# A nanobody against the bacterial S23 ribosomal protein

The starting design is a 123-residue nanobody that sits across a helical face of the bacterial S23 ribosomal protein and reaches its N-terminal loop.

Target: MMNKEPAKSFTDLLVWQKAHQFVLLAYRFSGNFPSAEIYGLTSQLRRAAVSIPANISEGFKRKGLADKVRLLNIAQGSLEECRYYLILAQDLGYGDSTTLMLHLEDTSKLLESYTKAIQQKLNS

Starting design: DVQLVESGGGLVQPGGSLRLSCAASGFTFSSYYMGWFRQAPGKEREFIGGIFDSGSLPYYAVSVKGRFTISRDNSKNTLYLQMNSLRPEDTAVYYCAALNRYGVSIGSGFDYWGQGTLVTVSS

Folding the sequences together gives this model.
């Protein structure tokens, strides 16, 4: 029962599951933005949020560890973009981003953990 | 000593409902991602869903999405599985398992496992 196998799909990755959860919450949060933002901050936040698990998914089947790290770095960049948009949304009075920011921080920690595990293999 | 003890299994008719519980002890429950697995006779163990420490937005396998609900109560150190619209193919031994919340994947192995509880869906 304690069989340790490599992940069979990107959906097995905790970082992906948490990132996907963040996307769902970001869509709900941005749904409350003013309609004037549909093609502005709403669109920008959703694009950046989706990019996080999308890059994790793309990197999952890559053969090269350096390629995996490169795509995970892109996901890290998109994560920081989301952080900015959440700060901005709150400063503009569009909503309280406190809870969503906590989900983003958990995603960040999971992304760092996954990236470090791959990077250690690359540098060995 | 770490223990995960499943309960609530039994015989149920197709279309019926059943609620499983998993009582946890010997570790900090609120620091763990919790998962449900099942193993039908002659088949490989299947991950059916999991839930982060916060309890929000559980993840479900396609085979059970919309029919099963995972929840947790961190104050009671208990994980739950509500199974609705049960089908004969849901017949299996159901296991709960715990993985550190910052672990890499469900495929790398869960840290702790229960002994399982049998669910039989039969007319």
């Amino acid at each position: 029962m304690m069989n340790k196998e490599p992940a069979k799909s990107f959906t097995d990755l905790l970082v992906w599951q948490k990132a996907h959860q963040f996307v769902l919450l970001a869509y709900r949060f941005s749904g409350n933005f003013p309609s004037a933002e549909i093609y502005g901050l709403t669109s920008q936040l959703r694009r950046a949020a989706v990019s996080i698990p999308a890059n994790i998914s793309e990197g999952f089947k890559r053969k090269g560890l350096a390629d995996k790290v490169r795509l995970l770095n892109i996901a890290q960049g998109s994560l920081e973009e989301c952080r900015y948009y959440l700060i901005l949304a709150q400063d503009l009075g569009y909503g309280d981003s406190t809870t969503l920011m906590l989900h983003l921080e958990d995603t960040s920690k999971l992304l760092e953990s996954y990236t470090k595990a791959i990077q250690q293999k690359l540098n060995s | 000593d770490v223990q995960l003890v499943e309960s609530g299994g039994g015989l149920v008719q197709p279309g019926g409902s059943l609620r499983l519980s998993c009582a946890a002890s010997g570790f900090t429950f609120s620091s763990y991602y919790m998962g449900w697995f099942r193993q039908a006779p002659g088949k490989e163990r299947e991950f059916i869903g999991g839930i982060f420490d916060s309890g929000s937005l559980p993840y479900y396998a396609v085979s059970v999405k919309g029919r099963f609900t995972i929840s947790r109560d961190n104050s009671k150190n208990t994980l739950y599985l509500q199974m609705n619209s049960l089908r004969p193919e849901d017949t299996a031994v159901y296991y709960c398992a715990a993985l550190n919340r910052y672990g890499v994947s469900i495929g790398s192995g869960f840290d702790y496992w229960g002994q399982g509880t049998l669910v039989t869906v039969s007319s």

Residues are numbered sequentially along each chain, not by an antibody scheme. Binder Y33, F52 and L99 gather around target L14, while binder L57 and Y59 follow the helix from target W16 to L25. In CDR3, R101 and Y102 meet target D106, and the backbone at V104, I106 and G107 hydrogen-bonds to that of target L14, D12 and E5, respectively.

All structures and binding changes here are computed predictions, not laboratory measurements. Each design is made from the best one so far, called the template, and compared with it.

## CDR3 beside target E5 and D12

The first design carries I106->V + G107->R. Besides their backbone bonds, the isoleucine rests against target D12 and the glycine offers no side chain. Predicted binding is improved, and this becomes the template. Both backbone bonds persist, and R107 forms salt bridges with target E5 and D12, which probably outweigh its closeness to the positive target K8.

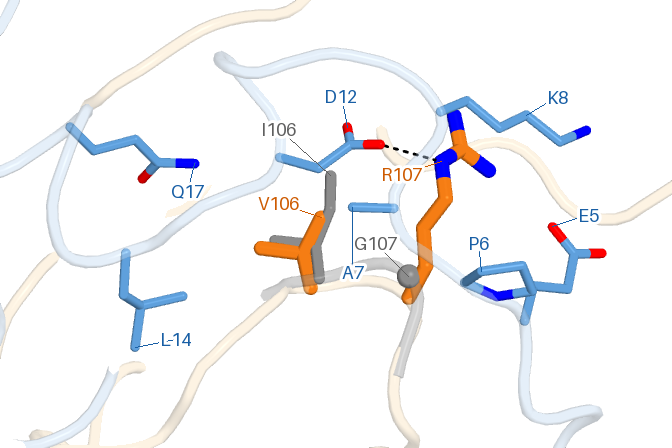
G107->R + I106->V beside target E5, K8 and D12, with old side chains gray, new ones orange and target residues blue. Here and below, any dashes link polar atoms that lie close in one sampled model; the discussion ignores those that don't recur across predictions.

Next, V106->I restores isoleucine where the valine touches target D12. The edit is predicted to be beneficial and is carried forward. Position 106 keeps the same contacts, so a closer fit of the longer side chain is only a guess. The new template differs from the start by G107->R alone, which shows that the arginine is favorable by itself.

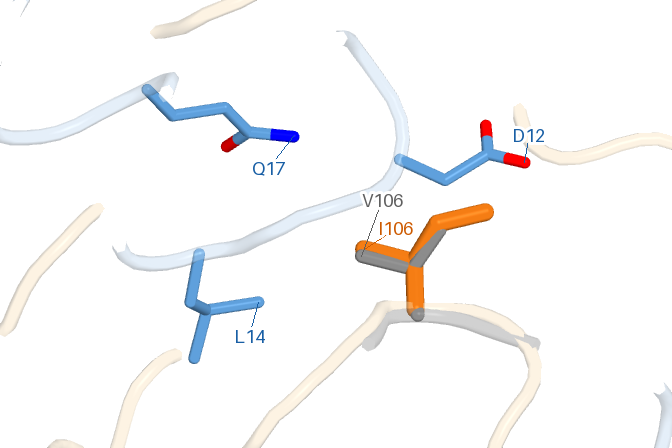
V106->I with target D12, L14 and Q17.

## CDR1 and CDR2 along the Q17 helix

Y33->H replaces a tyrosine that lies against target L14 and hydrogen-bonds to target Q17. Predicted binding is greatly reduced, and the binder has no reliable placement. The shorter histidine may be unable to reach both partners.

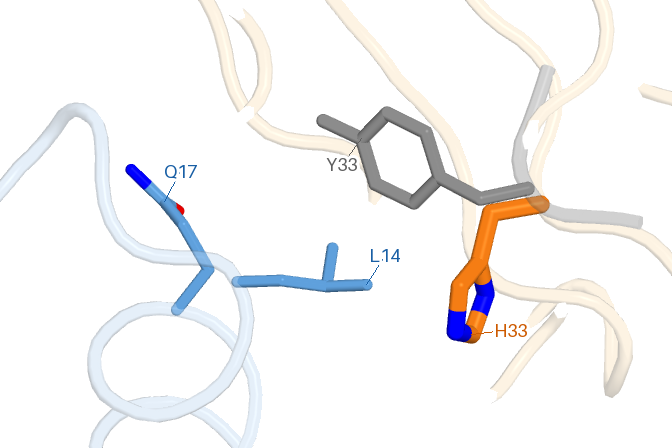
Y33->H with target L14 and Q17.

In S54->D + L57->I + I106->V, the old serine grazes target K18 and H103, the leucine covers target Q21 and L25, and the isoleucine meets target D12. The combination is predicted to be deleterious. D54 gains a salt bridge to target K18, while I57 trades target L25 for K18. That shift may contribute, but valine at 106 is already unfavorable alone, so neither CDR2 edit can be judged separately.

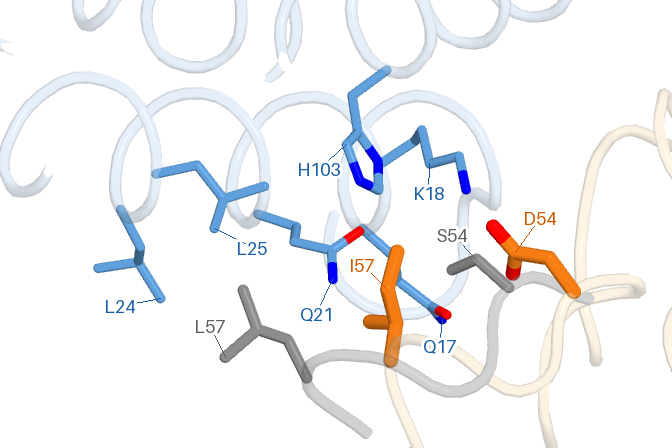
S54->D + L57->I near target K18, Q21, L25 and H103.

## The CDR3 backbone and the N-terminal loop

I106->H puts a polar ring where isoleucine leans on target D12. The result is a large reduction in predicted binding. H106 keeps the backbone bond and even adds a hydrogen bond to target D12, so the contacts do not explain the loss. With valine also inferior, the position seems to prefer a sizeable aliphatic side chain.

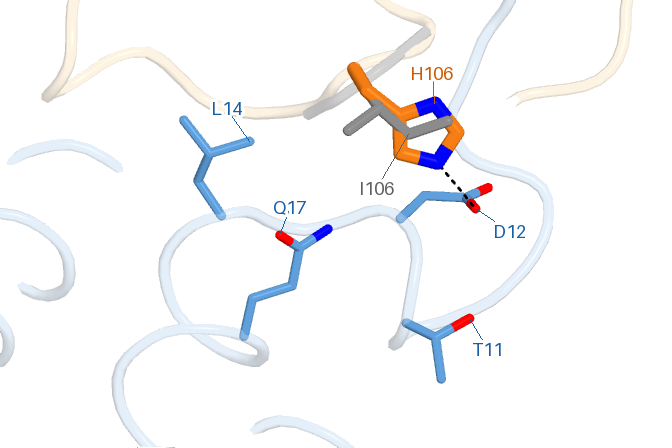
I106->H with target T11, D12, L14 and Q17.

R107->V exchanges the arginine that runs along target E5 to K8 and pairs with target E5 and D12. This is predicted to be strongly deleterious. No dependable complex emerges, plausibly because a short, neutral side chain cannot engage those carboxylates.

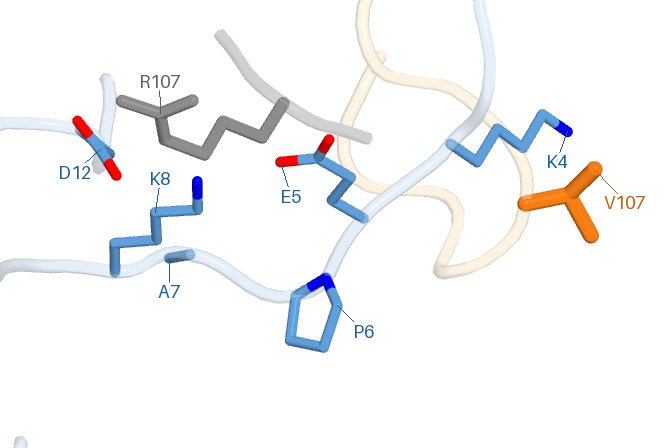
R107->V laid onto the template's pose, near target E5, K8 and D12.

V104->G + R107->V combines that exchange with removal of a side chain that touches target Y114. Predicted binding is again sharply reduced, and the pose is uncertain. Glycine could loosen the loop, but the edit at 107 is enough to account for such a result.

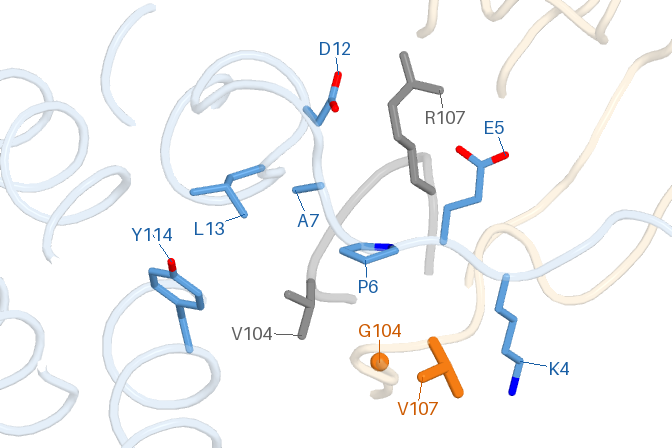
V104->G + R107->V laid onto the template's pose, near target E5, D12 and Y114.

S105->Y enlarges a small residue that sits against target L13. Predicted binding is reduced. The tyrosine reaches target A7 as well as L13, but binder R107 loses its backbone bond and packing with target E5. The ring probably gains its contact by disturbing the neighboring pairing.

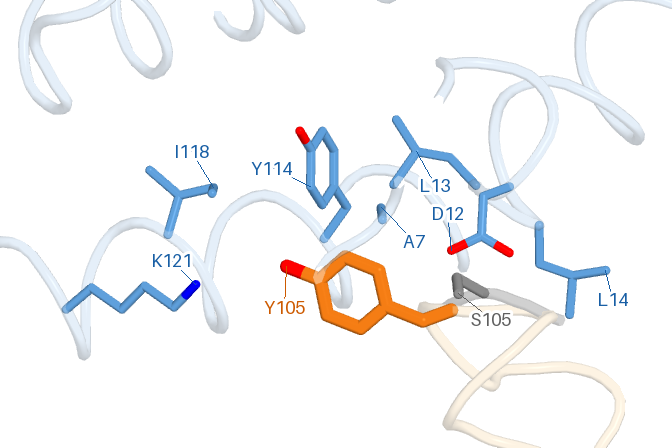
S105->Y with target A7, L13 and Y114.

## The surface from target E5 to L25

L57->S + Y59->F + L99->V trims the leucine over target Q21 and L25, the tyrosine on target Q17 and the leucine on target L14. Together the edits are predicted to be highly deleterious. The binder cannot be placed with confidence; lost nonpolar packing is a likely cause, though no single edit can be blamed.

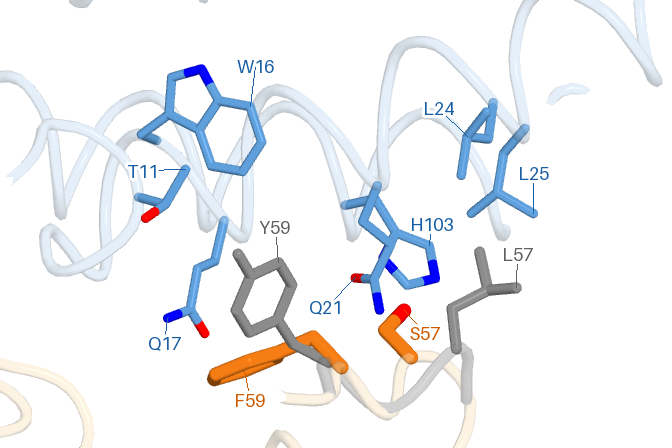
L57->S + Y59->F laid onto the template's pose, near target W16, Q17, Q21 and L25.

Y33->N + Y59->S + I106->R changes both tyrosines that contact target Q17, along with the isoleucine at target D12. Predicted binding is much reduced, leaving no trustworthy pose. An arginine near an aspartate might seem attractive, but any benefit is apparently outweighed by the loss of aromatic and aliphatic surface.

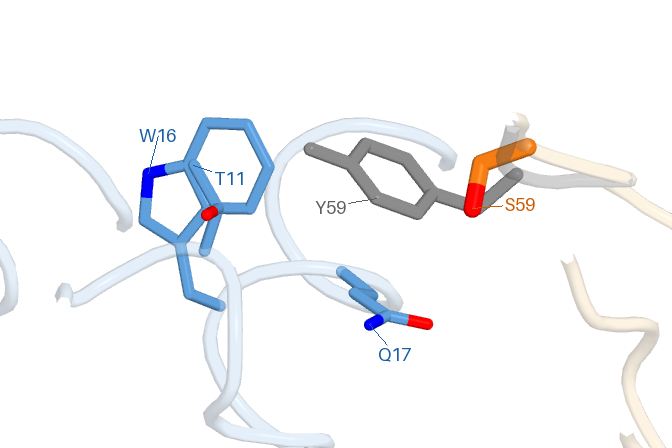
Y59->S laid onto the template's pose, near target T11, W16 and Q17.

R107->G + S108->G replaces the arginine bridging target E5 and D12 and a serine that only brushes target K4 and E5. The pair is predicted to be strongly deleterious, and the binding mode is unresolved. Glycine cannot make the salt bridges, and consecutive glycines may also leave CDR3 too flexible.

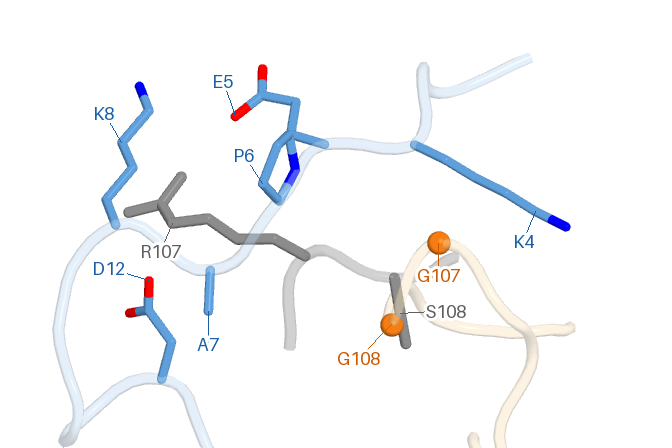
R107->G + S108->G laid onto the template's pose, near target K4, E5 and D12.

## CDR2 between target K18 and H103

In F52->Y + S56->N, the original phenylalanine nestles among target L14, Q17, K18 and L110, and the serine has a backbone hydrogen bond to target Q21. Predicted binding is severely reduced, with no convincing arrangement of the chains. The added hydroxyl may suit this partly nonpolar site poorly, although the asparagine could also be responsible.

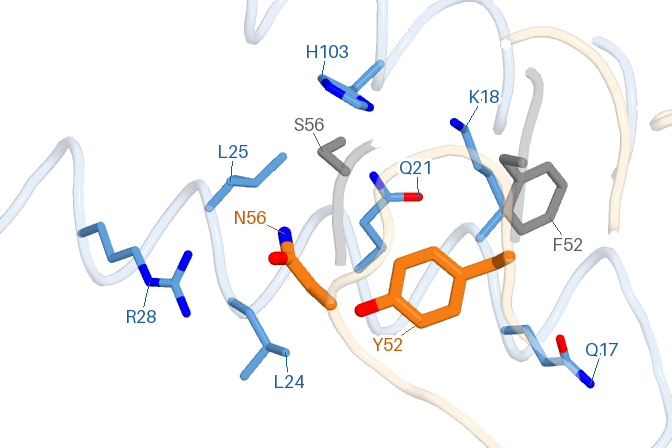
F52->Y + S56->N with target Q17, K18, Q21 and H103.

D53->P + S54->D + S56->T alters an aspartate close to the like-charged target D106, the serine skimming target K18 and H103, and the serine bonded to target Q21. The set is predicted to be beneficial and becomes the template.

P53 makes no persistent target contact. D54 forms a salt bridge with target K18 and a hydrogen bond with target H103, though it too lies near target D106. T56 keeps the backbone bond and adds packing against target L25 and H103, while binder R101 regains a salt bridge to target D106 seen in the starting design. Better charge placement, added packing and a stiffer loop may all help, but their shares cannot be separated.

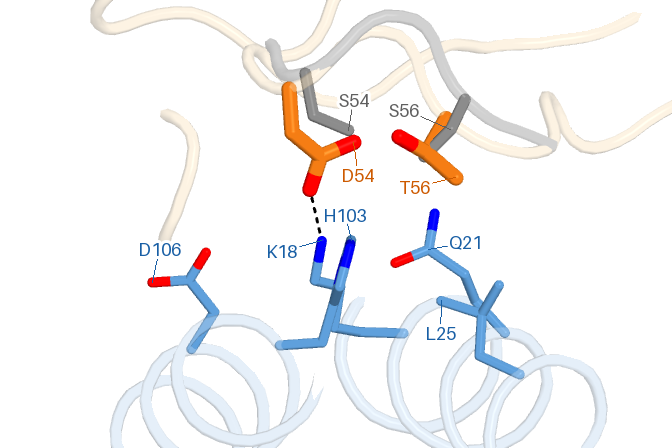
S54->D + S56->T with target K18, Q21, L25, H103 and D106.

## Around target L14 and along CDR3

F52->M + N100->I + I106->H changes the ring lodged by target L14 and L110, an asparagine in marginal contact with target L14, and the isoleucine on target D12. Predicted binding is greatly reduced, and no reliable pose is found. Histidine at 106 is very costly alone on the previous template, so this says little about the other edits.

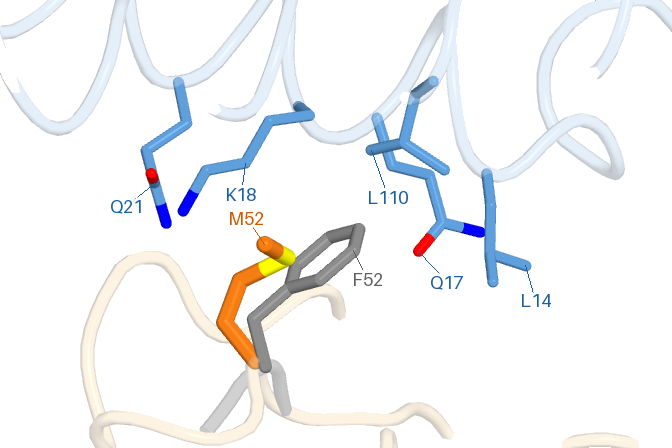
F52->M laid onto the template's pose, near target L14, Q17, K18 and L110.

R107->V is now made on the template with the revised CDR2, where the arginine still pairs with target E5 and D12. It is predicted to be strongly deleterious here too. This time a pose is retained: V107 keeps the backbone bond and touches target E5, P6 and D12, but the salt bridges are gone. This suggests that charge and reach are what make arginine valuable.

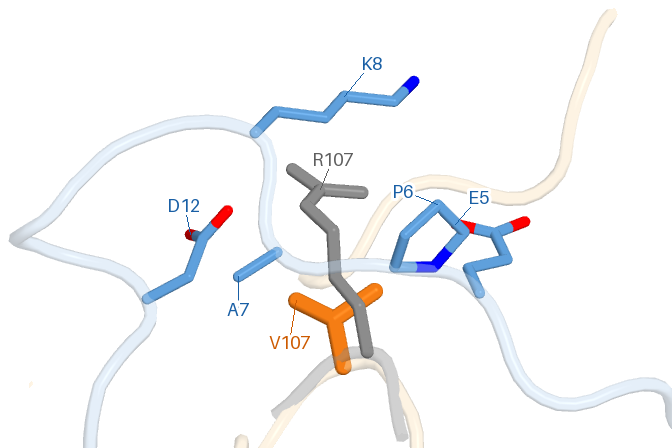
R107->V with target E5, P6, A7, K8 and D12.

R101->I + Y102->T + I106->H replaces the arginine paired with target D106, the tyrosine that hydrogen-bonds to that aspartate and lies on target K109 and L110, and the isoleucine at target D12. A large reduction in predicted binding follows, without a credible pose. Losing the polar contacts to target D106 may matter, but H106 again confounds the reading.

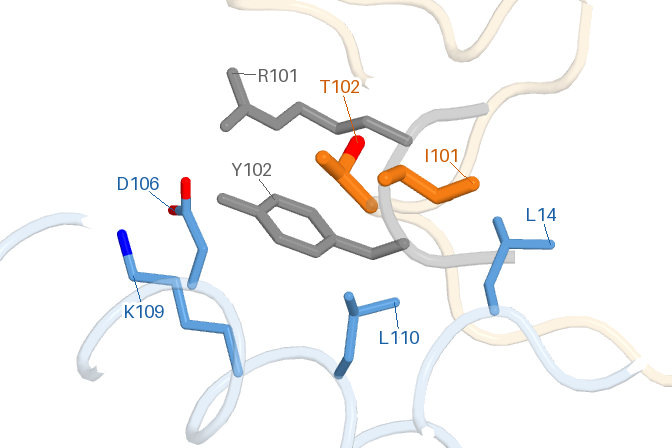
R101->I + Y102->T laid onto the template's pose, near target D106, K109 and L110.

## The interface as a whole

The best design is the start with D53->P + S54->D + S56->T + G107->R. Its predicted binding is greatly improved over the start, and its interface is modelled with confidence.

Final design: DVQLVESGGGLVQPGGSLRLSCAASGFTFSSYYMGWFRQAPGKEREFIGGIFPDGTLPYYAVSVKGRFTISRDNSKNTLYLQMNSLRPEDTAVYYCAALNRYGVSIRSGFDYWGQGTLVTVSS

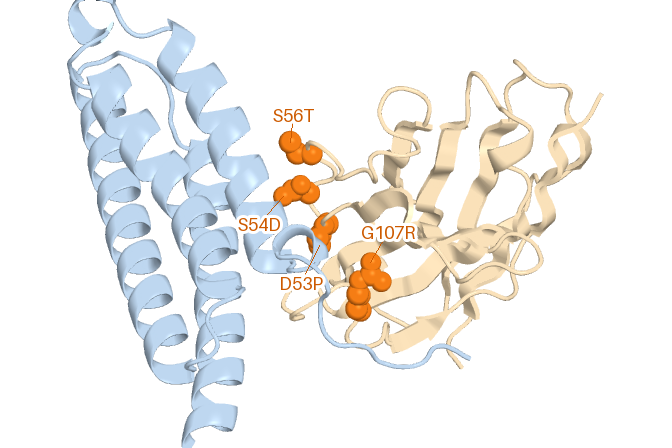
The whole final complex, with the target pale blue, the binder pale orange and side chains that differ from the start as orange spheres.

The predictions favor a CDR3 that pairs its backbone with target E5, D12 and L14. The clearest side-chain preferences in the binder are arginine at 107 to bridge target E5 and D12, isoleucine at 106, a small residue such as serine at 105, and tyrosine at 33 to span target L14 and Q17.

Combined edits give less direct support to the rest. They favor keeping binder F52, L57, Y59 and L99 for packing on the helical face, and binder R101 and Y102 as polar partners for target D106. Binder P53, D54 and T56 are favored as a group, which places an acid by target K18 and H103.

The predictions argue against short neutral residues at binder position 107, histidine at 33 or 106, valine at 106 and a bulky ring at 105. They also caution against judging an edit by the contact it adds, since a new hydrogen bond, salt bridge or packing contact can each accompany weaker predicted binding.